The target was a PASTA domain-containing protein from Frigoribacterium, represented by a sequence that may cover only one domain. The binding site comprised a helix, the loop following it and the face of some neighbouring strands. The binder was a nanobody, numbered here sequentially along its chain. All structures and outcomes were computed rather than measured, and may be mistaken.

Target sequence: MESLKGTAQKAVEDAAGEALNGAGITTDGTLPASFPADVPLVEGTTRGGGAGPDGTGWVAQIAVSGADQFAVAQQQLEAAGYTASGVDADADSGFGTFTGATYRVVLTVSTDGDGQVLATYVVTPV

Starting nanobody: QVQLVESGGGLVQAEGSLRLSCLVSGDISFGGPMGWYRQAPGKQREFVARIDIFLNTDYADSVRGRFTISKDNSKKTLYLQMGSLQPEDTAVYYCRLDRFGEYWGQGTQVTVSS

Structure prediction before any mutation:
């Protein structure tokens, strides 16, 4: 059926729309230079990302080994001082909102239409 | 206010190709999920393809491998490249934007002759 629940998919898309504020993302294997260095990212291959104008937010996408990498990403964020809310994860996907002192992170891990598992971080200032 | 205007439809022979365009105008962000739907005479409107803000795509099984959805943020235009067209692809094709509401274009006719 769906790789990510419809409500979670809409939530992450809405968050990305606010963060990017009219900007787009790239899928060229690079993150925007302005991406916050102190937001921990799960290990994997960078697919791409984007940055909104004047610091409105950022997107990072990392190709990962499997949906179990949501739990790894969550642990990294919590170790960095983020507080999780709204976590909904299973064997096939994960979703959660993480709030730190400086940033809010909406994190998803799900499989795309080509079978690649992507961790998507949407980062906005608090 | 948001407006979606499709173009690029027409008459084409089977196995031919067409490229549909959907120009988005108005004060809304072009970054929301977008897609193409189609409706043949006497049938319900059906999903064809969608692309999300992360550029992830999905297709109906009937068009997978033949159709490609894409967008150009700088031109505020959504595209549907249609290849290997068959008579059963004949329909009115509609562009959709799903962000802060549901927006549809007026449609463009695609007719595939055998």
């Amino acid at each position: 059926m769906e790789s990510l629940k419809g409500t979670a998919q809409k939530a992450v898309e809405d968050a990305a729309g606010e963060a990017l504020n009219g900007a787009g993302i790239t899928t060229d294997g690079t993150l925007p230079a302005s991406f916050p260095a102190d937001v921990p990212l799960v290990e994997g291959t960078t697919r791409g990302g984007g940055a909104g104008p004047d610091g409105t937010g950022w997107v990072a996408q990392i190709a990962v080994s499997g949906a179990d990498q949501f739990a790894v990403a969550q642990q990294q964020l919590e170790a960095a001082g983020y507080t999780a809310s709204g976590v909904d994860a299973d064997a096939d996907s994960g979703f959660g909102t993480f709030t730190g002192a400086t940033y809010r992170v909406v994190l998803t891990v799900s499989t795309d239409g080509d079978g690649q598992v992507l961790a998507t971080y949407v980062v906005t200032p608090v | 206010q948001v407006q979606l205007v499709e173009s690029g439809g027409g008459l084409v022979q089977a196995e031919g190709s067409l490229r549909l365009s959907c120009l988005v105008s108005g004060d809304i962000s072009f970054g929301g999920p977008m897609g193409w739907y189609r409706q043949a005479p006497g049938k319900q409107r059906e999903f064809v393809a969608r692309i999300d803000i992360f550029l992830n795509t999905d297709y109906a099984d009937s068009v997978r491998g033949r159709f490609t959805i894409s967008k150009d943020n700088s031109k505020k235009t959504l595209y549907l490249q249609m290849g290997s067209l068959q008579p059963e692809d004949t329909a009115v094709y509609y562009c959709r934007l799903d962000r802060f509401g549901e927006y549809w274009g007026q449609g463009t006719q695609v007719t595939v002759s055998s």

At the outset, the binder's CDR2 made most of the contacts. Its Phe54 lay among the target's Val12, Ala16, Ile25, Val59, Gln61, Thr120 and Val122, a largely nonpolar patch. Each design was compared with the best sequence so far, termed the parent sequence.

## Design 1: D52N and I53D

Both swaps lay in CDR2. Asp52 had hydrogen-bonded to the target's Gln9 while sitting near the like-charged Glu13, and Ile53 had packed against the target's Glu13, Ala16 and Leu20. The predicted binding outlook was strongly positive, and this design became the parent sequence.

Asn52 hydrogen-bonded to Glu13, whereas Asp53 only grazed the target. In CDR1, Ser29 gained contact with the target's Asn21, and Phe30 a backbone hydrogen bond with its Gly22. Replacing charge repulsion with a hydrogen bond plausibly helped, although the swaps were not separated.

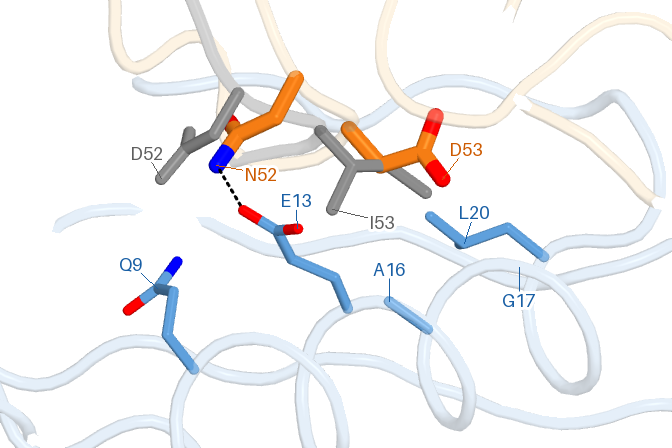
D52N and I53D near the target's Gln9, Glu13 and Leu20, with old side chains gray, new ones orange and target residues blue. Here and below, any dashes link polar atoms that lie close in one sampled model; the text follows the consensus of the predictions, so the two can differ.

## Design 2: F54Q and R99K

Phe54 had filled the target's nonpolar patch, while Arg99 in CDR3 had lightly touched the target's Gly17 and Asn21. With these swaps logged, predicted affinity worsened sharply, and both were discarded.

No reliable pose emerged. Polar glutamine would poorly replace an aromatic ring among valines, though Lys99 may have contributed.

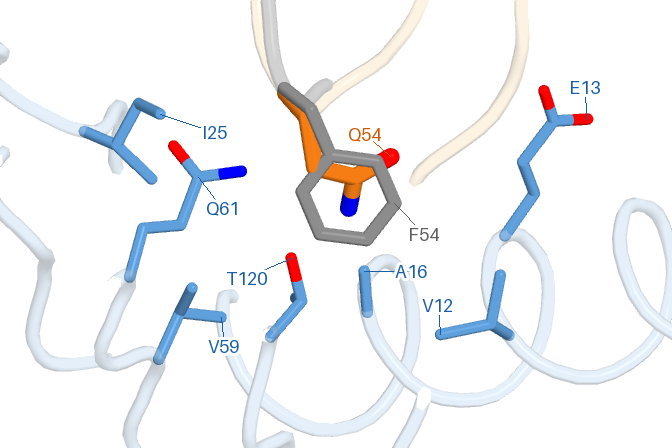
F54Q, laid onto the earlier pose, near the target's Val12, Ala16, Val59 and Thr120.

## Design 3: F30W

Phe30 in CDR1 had bonded to the target's Gly22, backbone to backbone. Following F30W, the binder was predicted to bind much more weakly, and Phe30 was retained.

Trp30 scarcely reached Gly22, and the binder's framework residue Asn73 lost its hydrogen bonds to the target's Gly22 and Ala23. The larger ring probably shifted CDR1 and its surroundings.

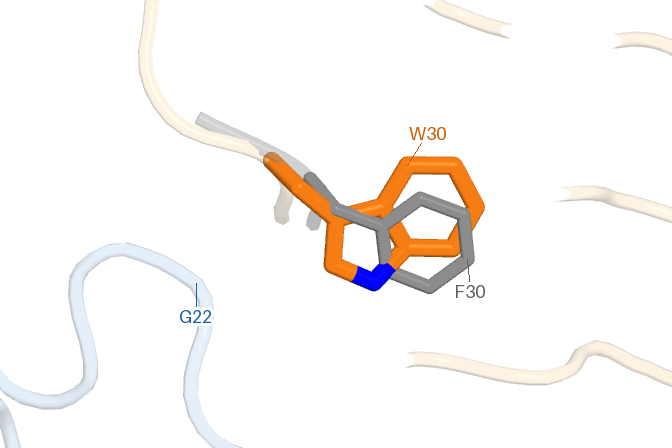
F30W beside the target's Gly22.

## Design 4: N52K

Asn52 in CDR2 had hydrogen-bonded to the target's Glu13. The computed outlook for N52K was strongly negative, so the parent sequence stood.

The binder could not be placed with confidence. Although lysine complements glutamate in charge, it may have been too long for a position suited to a compact amide.

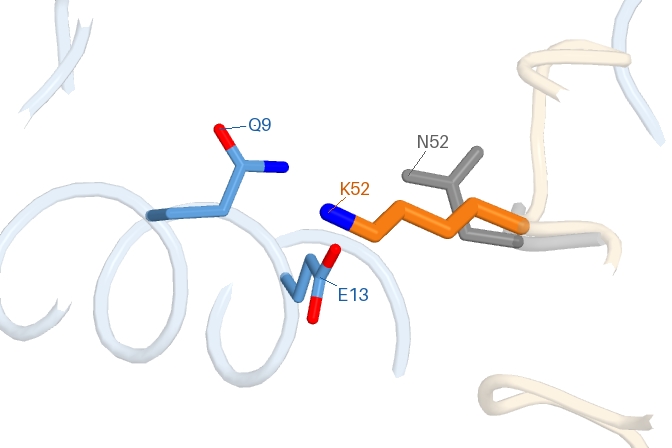
N52K, laid onto the earlier pose, near the target's Gln9 and Glu13.

## Design 5: D53F and L55Y

In CDR2, Asp53 had skimmed the target's helix, and Leu55 had packed against the target's Ile25. Once these swaps were entered, expected affinity fell steeply, and neither was kept.

The modelled pose was unreliable. Two added aromatic rings may have crowded the area around Phe54, but their individual effects were unresolved.

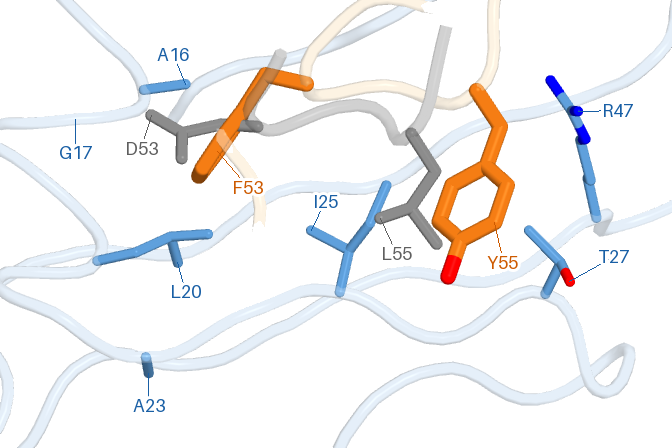
D53F and L55Y near the target's Ala16, Leu20, Ile25 and Thr27.

## Design 6: S29L

Ser29 in CDR1 had packed against and hydrogen-bonded to the target's Asn21. After S29L, modelled binding was much weaker, and the swap was dropped.

Leu29 made no consistent target contact. A larger, nonpolar side chain presumably suited this polar neighbour poorly.

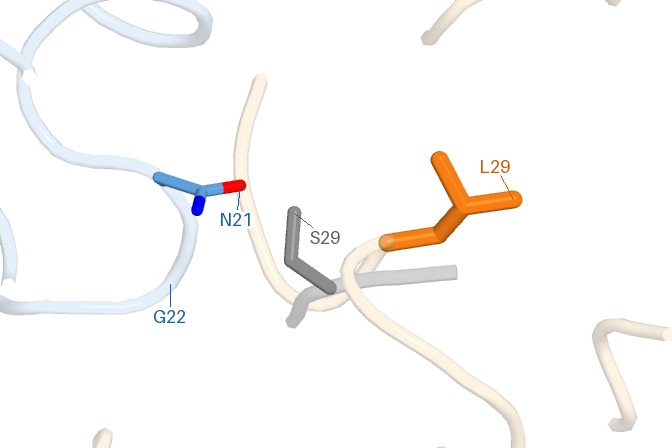
S29L near the target's Asn21 and Gly22.

## Design 7: F100H

Phe100 in CDR3 had made no lasting contact with the target. The predicted outlook for F100H was positive, and the swap entered the parent sequence.

His100 hydrogen-bonded to Glu18 on the target's helix. Histidine retains a flat ring but adds nitrogens able to donate hydrogen bonds, which probably let an idle position engage the carboxylate.

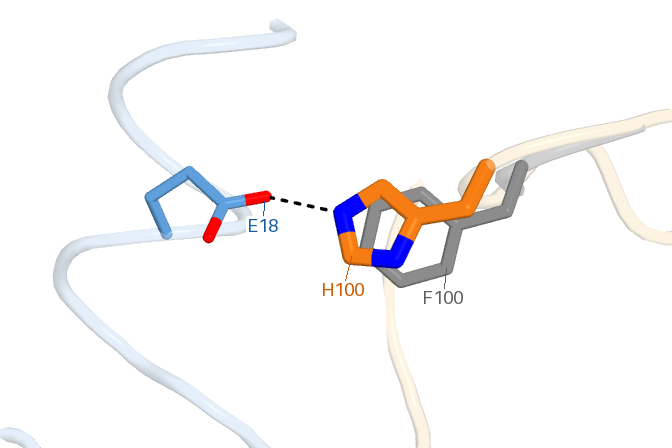
F100H beside the target's Glu18.

## Design 8: S29T and F30L

In CDR1, Ser29 had bonded to the target's Asn21, and Phe30 to the backbone of its Gly22. With this pair recorded, computed affinity worsened, and the parent sequence remained.

Thr29 preserved the Asn21 contacts, but Leu30 only brushed Gly22. This pointed, without proof, to position 30, where the phenyl ring may have held the loop in shape.

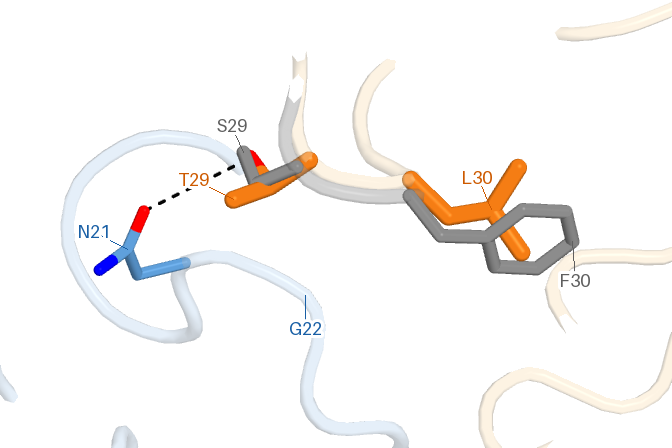
S29T and F30L near the target's Asn21 and Gly22.

## Design 9: N52R and L55I

In CDR2, Asn52 had both packed against and bonded to the target's Glu13, while Leu55 had rested on its Ile25. Following these swaps, the binder was expected to bind far more weakly, and both were rejected.

No dependable pose was found. Arginine may have been too long, like lysine before it, but the accompanying swap prevented a firm attribution.

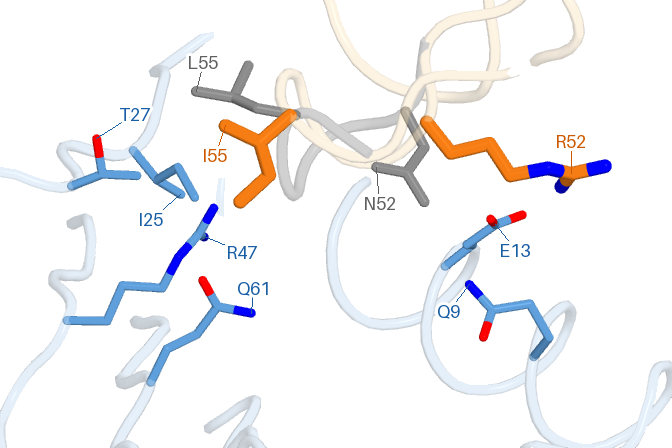
N52R and L55I, laid onto the earlier pose, near the target's Glu13 and Ile25.

## Design 10: N52S and L55R

The same CDR2 residues, partners of the target's Glu13 and Ile25, were exchanged again. The modelled outlook was decidedly negative, leaving the parent sequence unchanged.

The binder's placement was again uncertain. Serine may have fallen short of Glu13, and arginine would have set a charge against nonpolar Ile25; either could have been responsible.

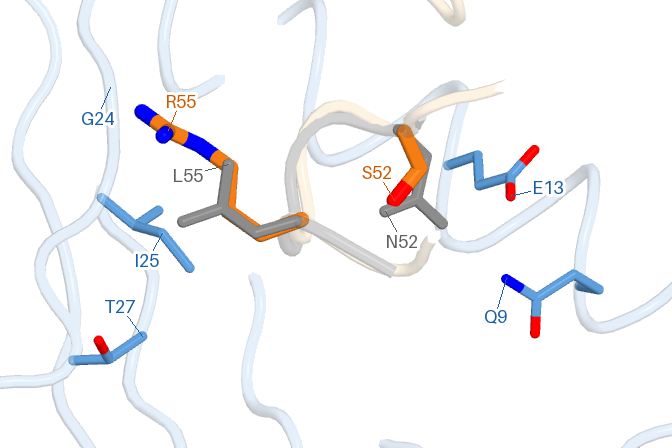
N52S and L55R, laid onto the earlier pose, near the target's Glu13 and Ile25.

## Design 11: L55I

Leu55, the CDR2 residue lying against the target's Ile25, was swapped alone. With L55I logged, predicted affinity worsened greatly, and leucine stayed.

Ile55 still packed against Ile25, so the contacts did not explain the loss. Branching nearer the backbone may have strained the CDR2 turn.

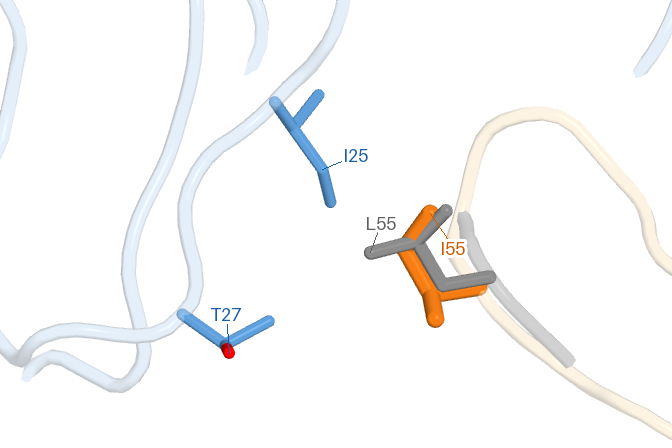
L55I near the target's Ile25 and Thr27.

## Design 12: F30Y

This swap added a hydroxyl to Phe30, whose backbone had bonded to the target's Gly22. After F30Y, computed binding was far weaker, and the swap was set aside.

Tyr30 had no stable target contact, and the binder's Asn73 again lost its hold on the target's Gly22 and Ala23. Together with the tryptophan and leucine designs, this suggested that position 30 required a close fit.

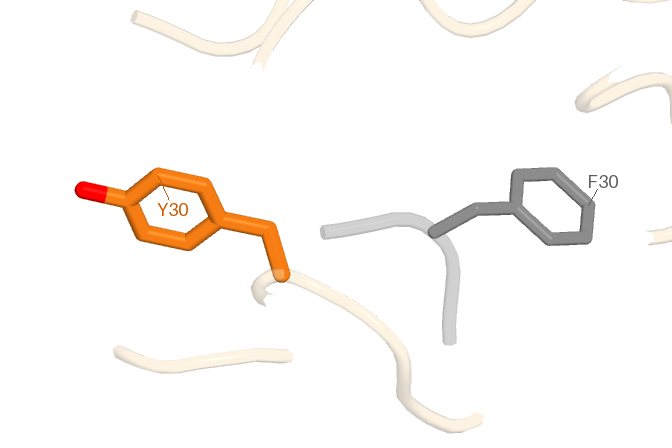
F30Y, with the old binder laid onto the new pose and no target residue close enough to draw.

## Design 13: F30Q and R99S

Phe30 had bonded to the target's Gly22. In this parent sequence, Arg99 in CDR3 had formed a salt bridge with the target's Glu18 and a hydrogen bond to its Gly17 backbone. The predicted outlook was strongly negative, and neither swap was adopted.

No credible pose resulted. Serine lacks arginine's reach and charge, while glutamine may have unsettled CDR1; the two effects could not be distinguished.

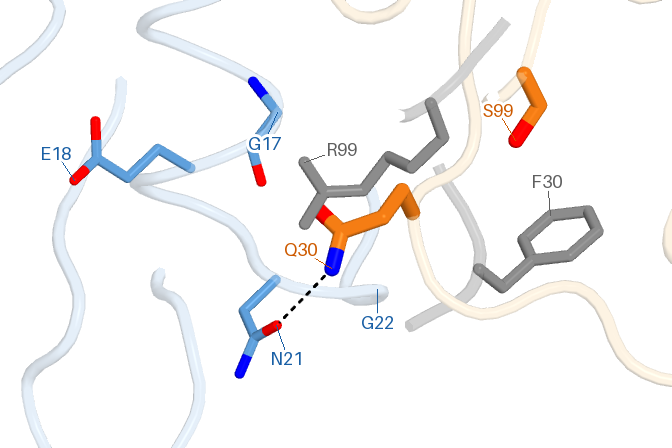
F30Q and R99S near the target's Gly17, Glu18 and Gly22.

## Design 14: G31N

Gly31 in CDR1 had made no persistent target contact. With G31N entered, expected affinity improved, and this design became the parent sequence.

Asn31 packed against the target's Gly17 and hydrogen-bonded to the backbone of its Gly22 and Ala23. The binder's Ser29 and Phe30 lost their hydrogen bonds to the target, so those bonds were not indispensable. The new amide apparently more than compensated by engaging backbone left accessible by small target residues.

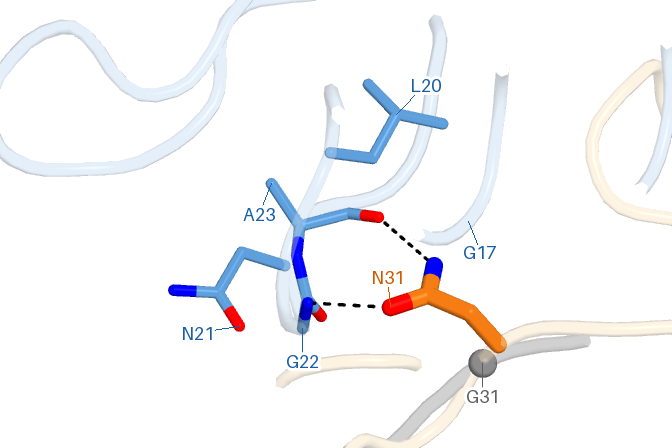
G31N near the target's Gly17, Gly22 and Ala23.

## Design 15: L55G

Leu55 in CDR2 had continued to pack against the target's Ile25. Following L55G, the binder was predicted to bind much more weakly, and Leu55 was retained.

Gly55 made no sustained contact, and the binder's Phe54 lost a backbone hydrogen bond to the target's Arg47. Leucine's particular shape therefore seemed to support the loop as well as cover Ile25.

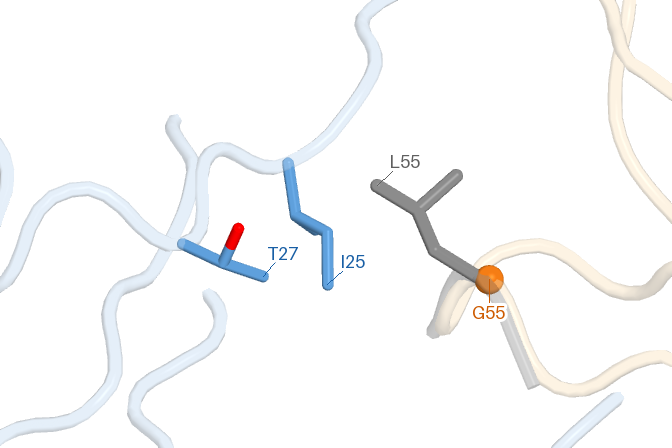
L55G near the target's Ile25 and Thr27.

## Design 16: P33T

Pro33 in CDR1 had made only glancing contact with the target's Glu13. The computed outlook for P33T was strongly negative, and proline was kept.

Thr33 hydrogen-bonded to Glu13 and the binder's Asn31 gained a bond to the target's Asn21 backbone, while Arg99 lost its bond to the target's Gly17. These contacts did not readily explain so large a decline; proline's rigidity may have mattered more.

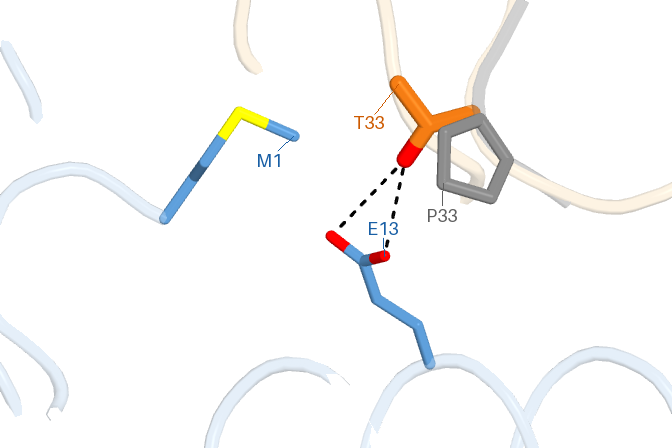
P33T near the target's Met1 and Glu13.

## Design 17: N52D and H100F

These swaps restored two starting residues. Asn52 had hydrogen-bonded to the target's Glu13, and His100 to its Glu18. With both logged, modelled affinity worsened sharply, and the parent sequence stood.

The binder adopted a different pose, with Asp52 against the target's Thr26 and Thr27, and Phe100 on its Val12, Ala16, Ile25 and Thr120. Losing both glutamate partners probably destabilized the earlier arrangement.

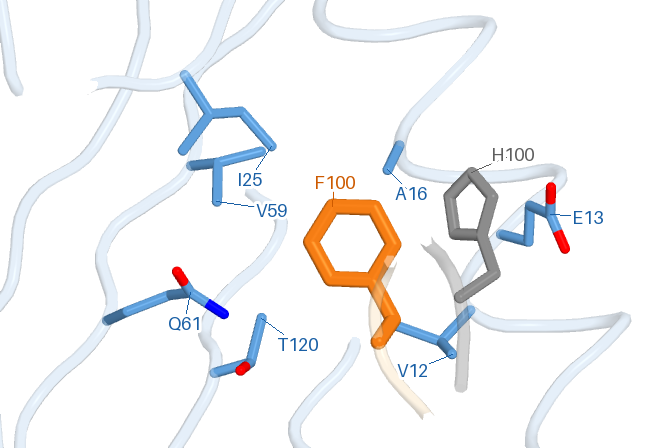
H100F, with the old binder laid onto the new pose, near the target's Val12, Ala16 and Ile25.

## What the target favored

Design 14 was the best overall, carrying G31N, D52N, I53D and F100H. Its interface was modelled with confidence, and its predicted binding far exceeded that of the starting nanobody.

Final sequence: QVQLVESGGGLVQAEGSLRLSCLVSGDISFNGPMGWYRQAPGKQREFVARINDFLNTDYADSVRGRFTISKDNSKKTLYLQMGSLQPEDTAVYYCRLDRHGEYWGQGTQVTVSS

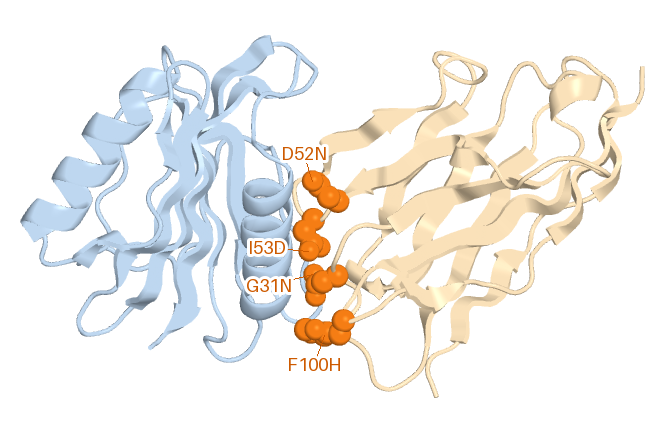
The final complex, with the target pale blue, the binder pale orange and side chains differing from the start as orange spheres.

The predictions favored a nonpolar anchor surrounded by well-fitted polar contacts. Binder position 54 supplied an aromatic ring for the patch around the target's Val12, Ala16, Val59 and Val122, with Leu55 covering the target's Ile25. The acidic helix suited hydrogen-bond donors: Asn52 for the target's Glu13, and Arg99 and His100 for its Glu18. The target's backbone at Gly22 and Ala23 suited the compact amides of Asn31 and Asn73. Asp53 ended against the target's Leu20, though its own contribution was never isolated.

The predictions disfavored long basic side chains at binder position 52, leucine in place of the small, polar Ser29, and every tested replacement of Phe30, Pro33 or Leu55, even conservative ones. Those three residues probably helped shape the binding loops. The only single swaps that improved predicted binding added hydrogen bonds at positions that had previously made no consistent contact.